# Residue by Residue: A Small Three-Helix Binder Against an Imm-5-like Domain-Containing Protein

The target is an Imm-5-like domain-containing protein from Bacillota.

Target sequence: MDPRIYSWNTHEQQHRPSLPSPCKIKIQDDVALRLELEQVLEKLPHRSLAIWALEQASSFLIHLDSHLAEDPRIQQAIIVFEQRIARTCSAYEMRQAGFLANQLAKESVSERSKYAARTFAQAIAAGHMRGHAIVSADYSIKTINLIAPQKLEPVVTQRLKQIETAKKRRILTNV

Starting binder, 77 residues: DDFDDDGGFSMKDVEKFISFELEFGDDSISLKQLLLLKSFLKDFYSKYLPSNPSKEDKKRYKKILKKIEKRIKKFFK

Backbone model:
Amino acid sequence: MDPRIYSWNTHEQQHRPSLPSPCKIKIQDDVALRLELEQVLEKLPHRSLAIWALEQASSFLIHLDSHLAEDPRIQQAIIVFEQRIARTCSAYEMRQAGFLANQLAKESVSERSKYAARTFAQAIAAGHMRGHAIVSADYSIKTINLIAPQKLEPVVTQRLKQIETAKKRRILTNV
Amino acid sequence: DDFDDDGGFSMKDVEKFISFELEFGDDSISLKQLLLLKSFLKDFYSKYLPSNPSKEDKKRYKKILKKIEKRIKKFFK
Repeated sequence: MDPRIYSWNTHEQQHRPSLPSPCKIKIQDDVALRLELEQVLEKLPHRSLAIWALEQASSFLIHLDSHLAEDPRIQQAIIVFEQRIARTCSAYEMRQAGFLANQLAKESVSERSKYAARTFAQAIAAGHMRGHAIVSADYSIKTINLIAPQKLEPVVTQRLKQIETAKKRRILTNV
Repeated sequence: DDFDDDGGFSMKDVEKFISFELEFGDDSISLKQLLLLKSFLKDFYSKYLPSNPSKEDKKRYKKILKKIEKRIKKFFK
């Protein structure tokens, strides 16, 4: 067989993951809304899913520690992500952007900043493998848990926003 | 479509793809993702390499398979 026609995307399409995907991260969540989100995300093509993930994650950059808030690695990772979406960078460059973004989490002092940075880094990595999108979404819930401990209302609000924006993106890709 | 342009050309490329996911994912990688990476590795090795793979390709396969299986075991302890 010609290996040039076999790729991760081909394999993933042939072996579509079963749902639900258990959340490994310990978060205070709305389980029904997470399941609904996962069902909507599974219907997005990979490119659209990655765009959704970064849009979702971008609102969490305000939670970074002050020494990271204007870090040039944020824009560097976003530029490579955009090149990936436009098919103008290699998989190697995309992997390096994922590691670059993850350094923000490693350099975070506060737990809030660490999980906000992980939200961003997982969204960047969704340009490499689609499975990072739900992980980014889960890290956003962890960030909310740290900002508003034991309050479910902001979690529900975030999950509903995630679902709404994913549904909107699905409509935009259904042409 | 060809969003993942280096994911299956050689055993080395497959190893690089999987190694990134294992390292980047760290504690966040799900069992579902690990099982999908394992099936990707096995399918590539069995279907897209010659029936008698090179010594180097056999070594890469065994090495990365062990890494994936070690991570899977953590879910059952």

Every structure described here, and every effect on binding, was computed by a structure prediction model that scored the modelled interface; nothing was measured in a laboratory.

## The N-terminal loop and the first helix

In round 1, after F3S, the binder was predicted to bind more loosely than the starting design. Binder F3 sits in the loop ahead of helix 1, where its ring lay against target residues H46, R47, R84, I85 and G127. The serine could not be placed with confidence, so no dependable contacts can be read for it. A likely reason is that serine is too small and polar to replace the apolar surface of the phenylalanine. The starting design stayed the current lead, with F3 in place.

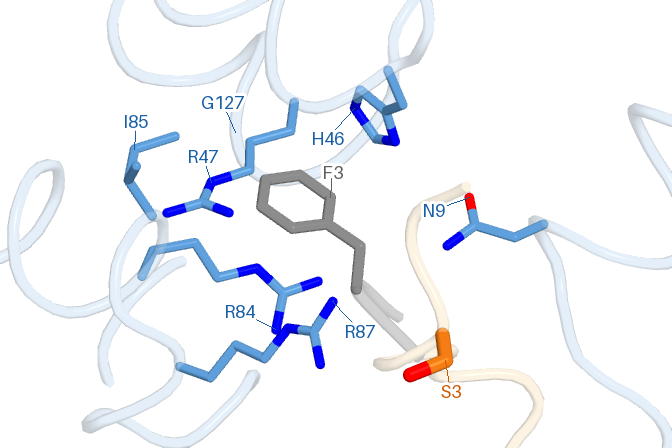
The F3S replacement laid onto the earlier pose, with the old side chain in gray, the new one in orange and target residues such as H46, R47, R84 and I85 in blue. In every panel, a dashed line is a polar contact in that particular model; the text goes by what most predictions agree on, which may be fewer bonds.

Round 2 assessed F24M; the binder was predicted to outperform the current lead. Binder residue 24 is on helix 1, and its phenylalanine had touched target G98, N102, A121, Q122, A125 and H132. The methionine kept G98, N102 and A121, while its backbone gained a hydrogen bond to Q122. Nearby, binder E23 formed a salt bridge with target K106, F20 reached A125 and F9 met P3, though D6 lost A91. Methionine is still apolar but has no rigid ring, which may have let the surroundings settle into these contacts. F24M was carried forward.

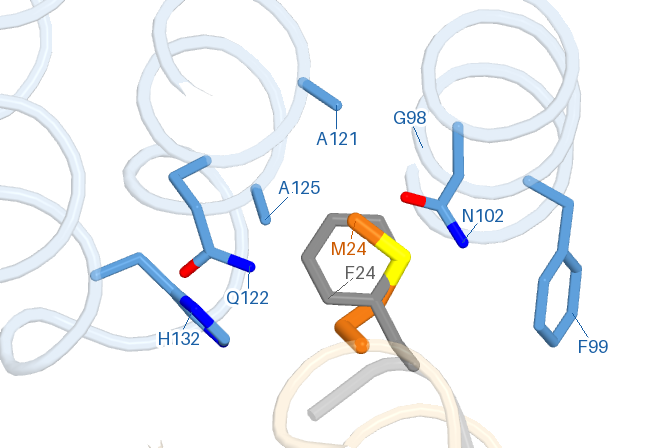
The F24M replacement on helix 1, beside target residues G98, N102, A121 and Q122.

Under the F9I variant in round 3, interaction with the target was predicted to be disfavoured. Binder F9 lies at the end of the N-terminal loop, where it rested on target P3. Isoleucine contacted target Y6 instead. Two contacts elsewhere also disappeared: the salt bridge between binder D5 and target R84, and the contact between binder L36 and target P17. The likely cost was the aromatic surface of phenylalanine, which a branched aliphatic side chain does not supply. F9 was kept.

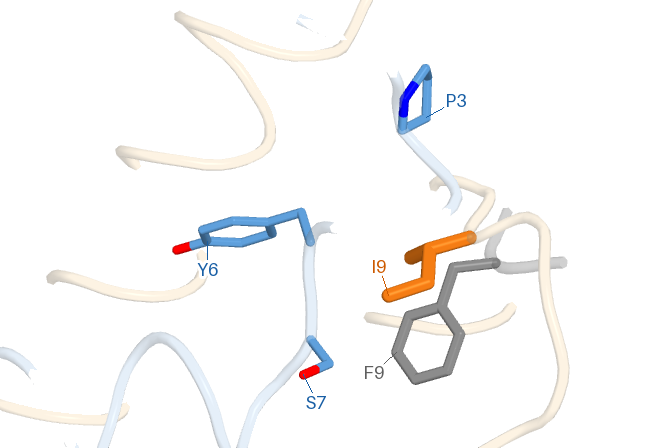
The F9I replacement in the N-terminal loop, near target residues P3, Y6 and S7.

## Helix 2 and the acidic loop

Round 4 was a quick pass on L37M: it seemed, by prediction, to hurt binding. Binder L37 is on helix 2 and leaned against target W8, and the methionine did the same. Binder K32 even gained a hydrogen bond to the backbone of target L19 and a contact with S21. The listed contacts therefore do not explain the loss. Leucine stayed at position 37.

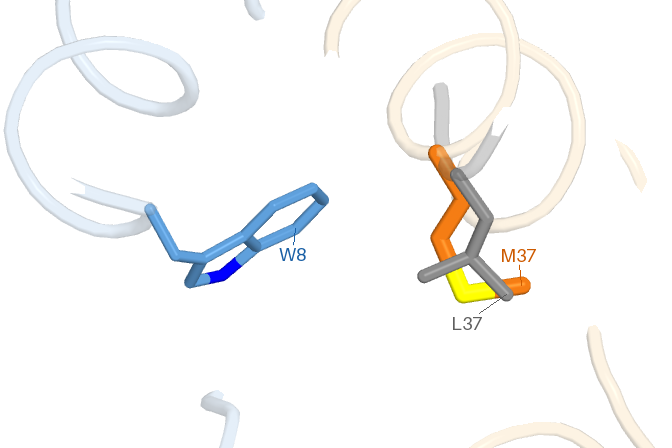
The L37M replacement on helix 2, facing target residue W8.

In round 5, incorporating D5E was predicted to reduce affinity. Binder D5, in the N-terminal loop, made a salt bridge with target R84 and touched A91. Glutamate has the same charge on a longer side chain, and it paired with target R95 instead. Binder D4 gained a hydrogen bond to the backbone of target N9, but the backbone bond from binder F3 to N9 was lost, as was the contact between F9 and P3. Since charge was conserved, the difference in length is the likelier cause. D5 remained in the current lead.

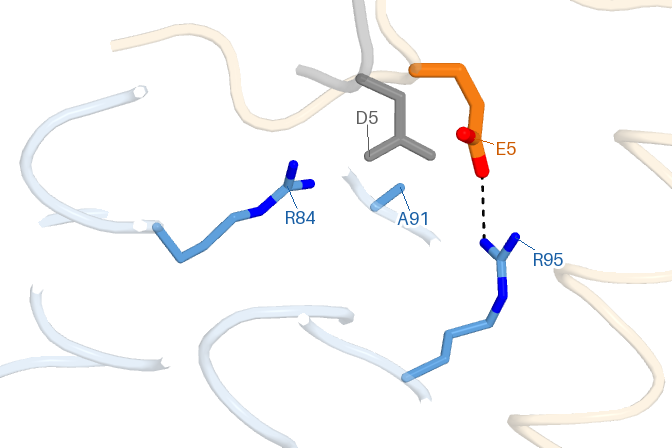
The D5E replacement in the N-terminal loop, with target residues R84, A91 and R95.

## Position 20 on helix 1

Round 6 made the change F20V. Predicted effect on the binder's hold on the target: much looser. Binder F20 sits on helix 1 and covered target R95, G98, F99, A125 and H128. Valine kept only F99. In the N-terminal loop, binder D5 gave up its salt bridge with R84 for a hydrogen bond to S7, and F3 lost its backbone bond to N9 while gaining a contact with A50. The smaller side chain probably left much of this surface uncovered. The current lead was unchanged.

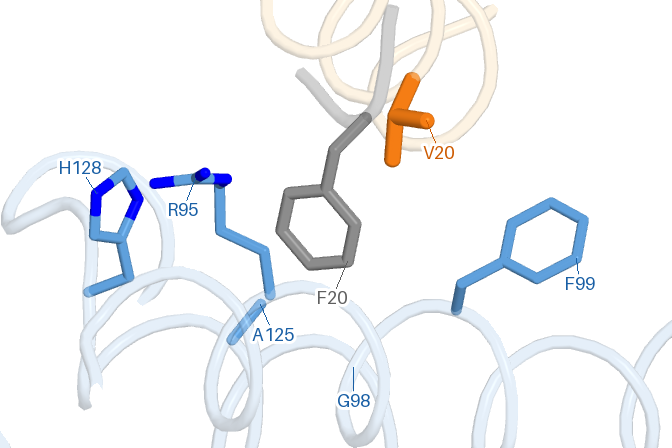
The F20V replacement on helix 1, among target residues R95, G98, F99, A125 and H128.

In round 7, after F20T, the binder was predicted to bind more loosely, though the drop was not as large as with valine. Threonine only grazed target F99 and lost the other four neighbours of the phenylalanine. The loop rearranged much as before, again without the salt bridge from binder D5 to target R84. Loss of aromatic bulk fits both variants, but the contacts do not show why threonine fared less badly than valine. F20 stayed.

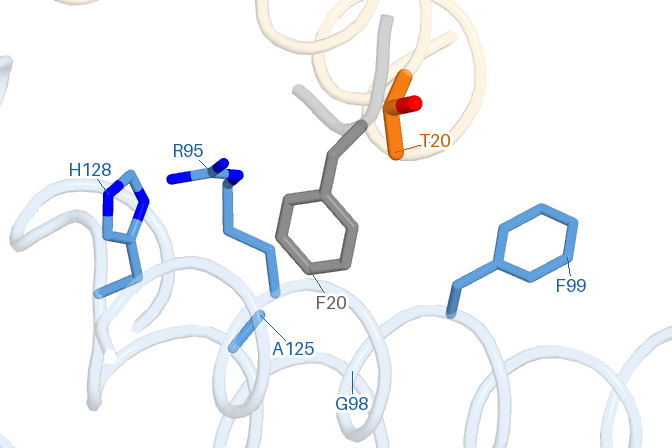
The F20T replacement on helix 1, among target residues R95, G98, F99, A125 and H128.

## Both ends of helix 1

Round 8 assessed F3D and S28F together; the binder was predicted to underperform the current lead by a wide margin. Binder F3 held target H46, R47, R84, I85 and G127, and its backbone bonded to N9. The aspartate lost all of these and came only marginally near target Y92. Binder residue 28, in the loop after helix 1, touched target I25 and Y139 both before and after. The pair cannot be fully separated, but F3S alone had already been predicted to weaken binding, so losing the apolar ring at position 3 is a plausible contributor. Neither replacement was kept.

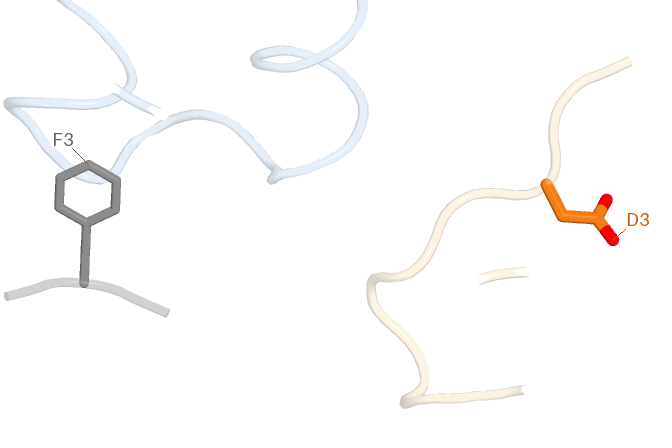
The F3D replacement, with the old binder laid onto the new pose and no target residue close enough to be drawn.

Under the G25Y variant in round 9, interaction with the target was predicted to be favoured. Binder residue 25 is at the end of helix 1, and its glycine had no steady contact with the target. The tyrosine lay against target G131, H132 and V135, and its side chain made a hydrogen bond to the backbone of H132. Binder D5 also gained contacts with target W8, while S28 lost Y139. The probable benefit was a sizeable side chain covering surface that glycine left bare. G25Y joined F24M in the current lead.

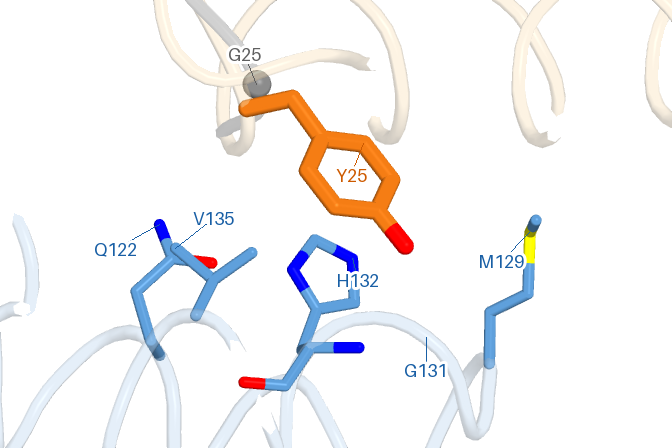
The G25Y replacement at the end of helix 1, beside target residues M129, G131, H132 and V135.

## Helix 2 and the loops around helix 1

Round 10 was a quick pass on Y48F: it seemed, by prediction, binding-neutral. Binder Y48 is on helix 2, in contact with target M1, P3 and Y6. Phenylalanine kept all three. The hydroxyl that was removed had made no listed hydrogen bond to the target, which may be why its loss mattered little. With no clear gain, Y48 stayed.

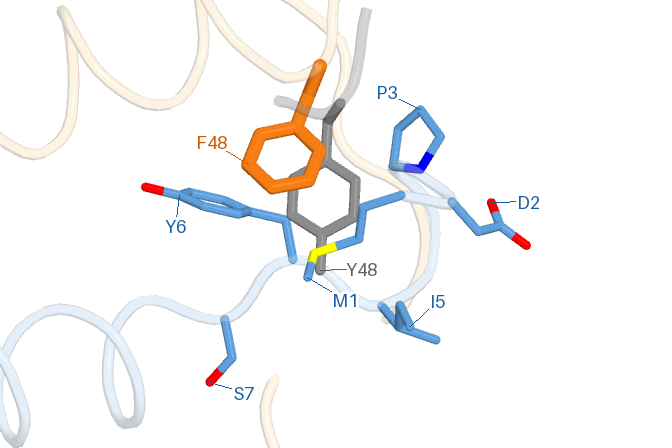
The Y48F replacement on helix 2, near target residues M1, P3 and Y6.

In round 11, incorporating G8F and S28A together was predicted to boost affinity. Binder residue 8 is in the N-terminal loop, where the glycine had just brushed target P3 and R4; the phenylalanine came just as lightly near Y6, W8 and R95. At position 28, in the loop after helix 1, serine had made only light contact with target K24, I25, V135 and Y139, whereas alanine settled against I25 and Y139. Both replacements are less polar than a serine or larger than a glycine, which may suit these surfaces, but neither was tried alone and the credit cannot be divided. Both were carried forward.

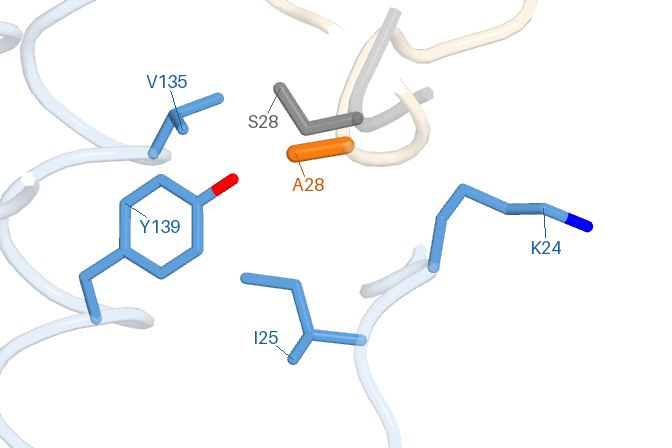
The S28A replacement in the loop after helix 1, near target residues K24, I25, V135 and Y139.

Round 12 made the changes E21V and L37A. Predicted effect on the binder's hold on the target: much looser. Binder E21, on helix 1, touched target M129 and hydrogen-bonded to H132; valine kept M129 but could not keep that bond. On helix 2, alanine still met target W8, as L37 had, but with a smaller side chain. Binder D27 gained a hydrogen bond to target Y139. Losing a polar partner for H132 and some apolar bulk beside W8 could both have contributed, in shares that remain unknown. The current lead kept E21 and L37.

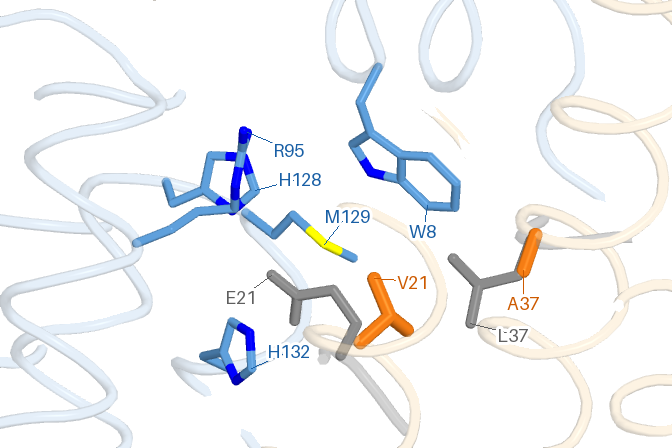
The E21V and L37A replacements on helices 1 and 2, with target residues W8, M129 and H132.

## The outer contacts and the middle of helix 2

In round 13, after F75A, the binder was predicted to bind about as before. Binder F75 is on helix 3 and touched only target K24; alanine scarcely reached it. Meanwhile binder D2 gained a hydrogen bond to the backbone of target H46. A single contact at the edge probably counts for little in the prediction. F75 was retained.

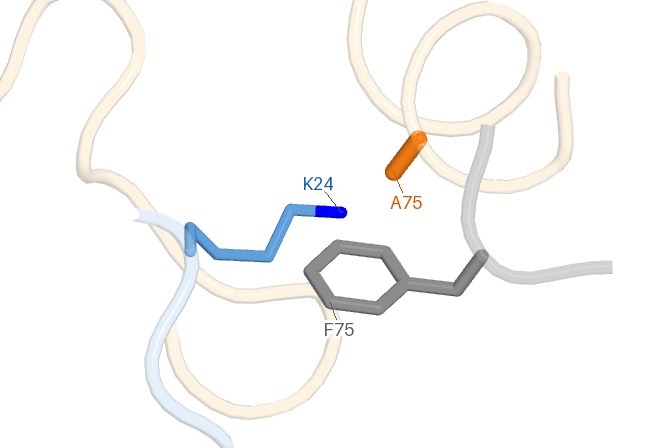
The F75A replacement on helix 3, near target residue K24.

Round 14 assessed Y25L; the binder was predicted to perform like the current lead. The tyrosine introduced earlier touched target M129, G131, H132 and V135 and hydrogen-bonded to the backbone of H132. Leucine kept only H132 and V135 and lost that bond. Elsewhere, binder K32 and Q33 gained hydrogen bonds to the backbones of target L19 and G131. An apolar side chain of fair size may be enough here, with no strict need for a ring or hydroxyl. Y25 stayed.

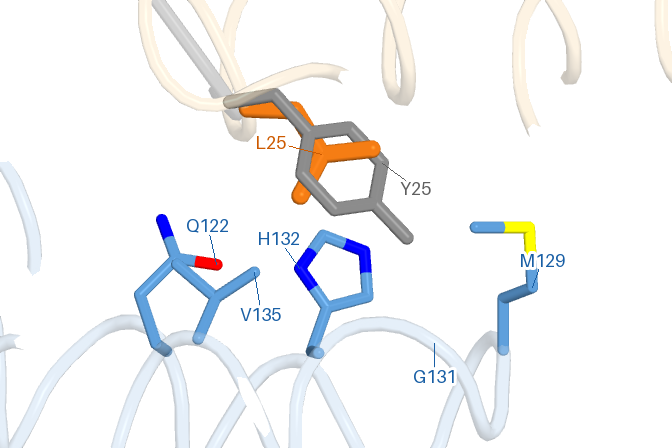
The Y25L replacement at the end of helix 1, beside target residues M129, G131, H132 and V135.

Under the D1V variant in round 15, interaction with the target was predicted to be essentially unaffected. Binder D1, at the start of the chain, rested on target P45; valine moved to R87. The aspartate had formed no listed salt bridge, so removing its charge probably cost little. D1 was kept.

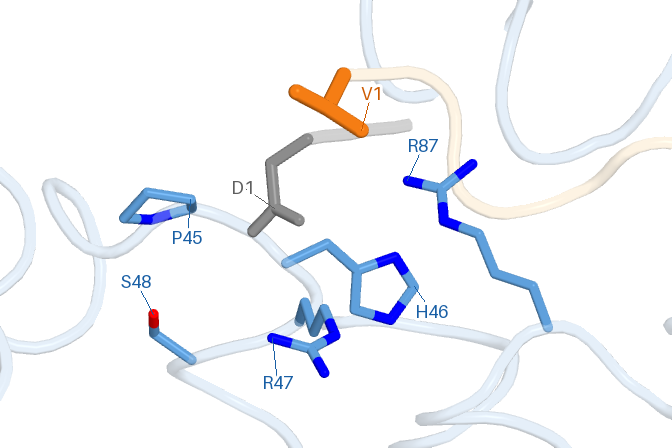
The D1V replacement at the start of the binder, near target residues P45 and R87.

Round 16 was a quick pass on L36K: it seemed, by prediction, to hurt binding. Binder L36, on helix 2, touched target W8, H15 and P17, and its backbone bonded to H11. Lysine kept W8 and gained a salt bridge with E12, but lost the rest. New polar contacts from binder D1 and D2 to target H46 and R87 did not make up for it. A charged side chain is probably a poor substitute for leucine in this largely apolar contact. L36 stayed.

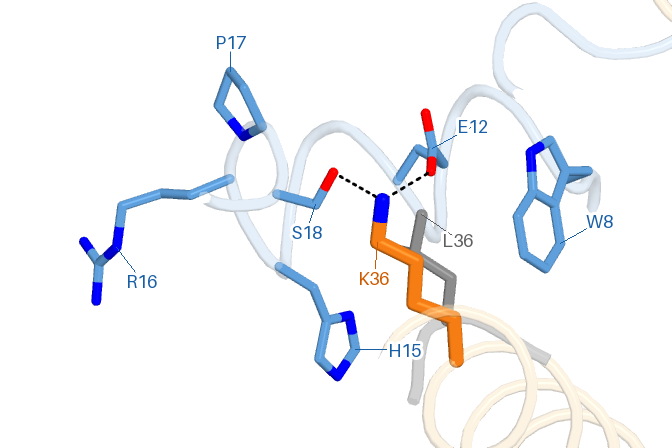
The L36K replacement on helix 2, among target residues W8, E12, H15 and P17.

In round 17, incorporating K32Q was predicted not to alter affinity appreciably. Binder K32, also on helix 2, made a salt bridge with target E42 and a hydrogen bond to the backbone of P17, but sat close to the like-charged R16. Glutamine kept only the contact with P17. Losing the attraction to E42 may have been offset by relief from R16. K32 stayed.

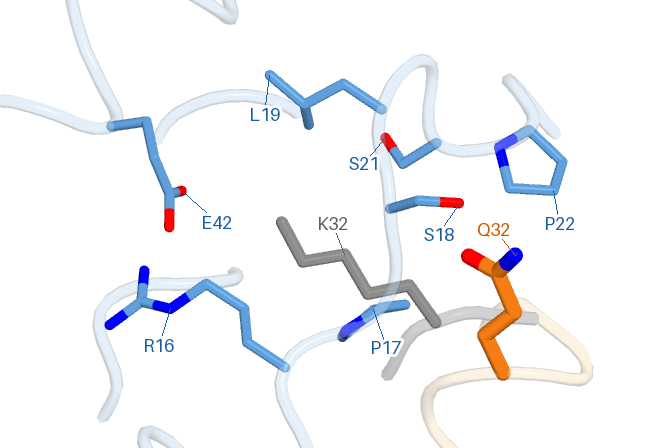
The K32Q replacement on helix 2, with target residues R16, P17 and E42.

## The final design and what this target wants

The overall best was the lead from round 11, which carries F24M, G25Y, G8F and S28A. It was predicted to bind far better than the starting design, with a confidently modelled interface.

Final binder: DDFDDDGFFSMKDVEKFISFELEMYDDAISLKQLLLLKSFLKDFYSKYLPSNPSKEDKKRYKKILKKIEKRIKKFFK

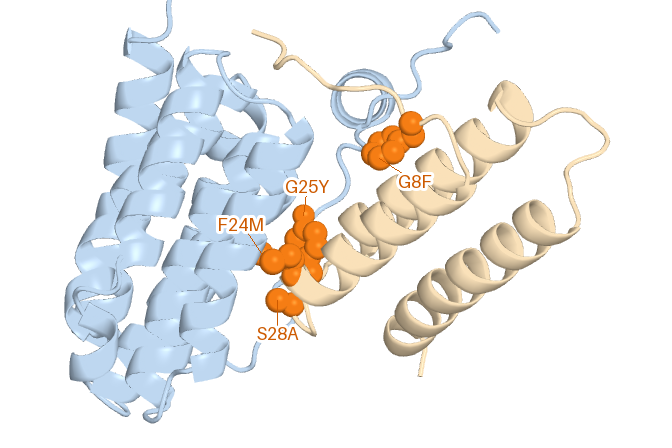
The whole final complex, with the target in pale blue, the binder in pale orange and the side chains that differ from the start as orange spheres.

The predictions favor large apolar side chains at the core of this interface. Phenylalanine was preferred at binder position 3, against target H46, R47, R84 and I85, and at position 20, against R95 and F99. Serine at 3, and valine or threonine at 20, were all predicted to be worse. Phenylalanine was also preferred to isoleucine at position 9.

Size alone is not the rule. At position 24, methionine was preferred to phenylalanine beside target G98 and N102. Position 25 favored a substantial side chain over glycine, with tyrosine and leucine about equal near H132 and V135. On helix 2, leucine was favored at 36 over lysine and at 37 over methionine, both beside target W8.

Charge needs the right reach. Aspartate was preferred to glutamate at position 5, in a loop facing target arginines. Glutamate at 21 offers a polar partner to H132, but its value is uncertain because it was replaced only together with L37. The benefit of phenylalanine at 8 and alanine at 28 is likewise known only for the pair.

Positions 1, 32, 48 and 75 tolerated the single replacements tried, which leaves them freer for other design needs. What the predictions advise against is trimming the aromatic residues at 3 and 20, or placing a charge at 36.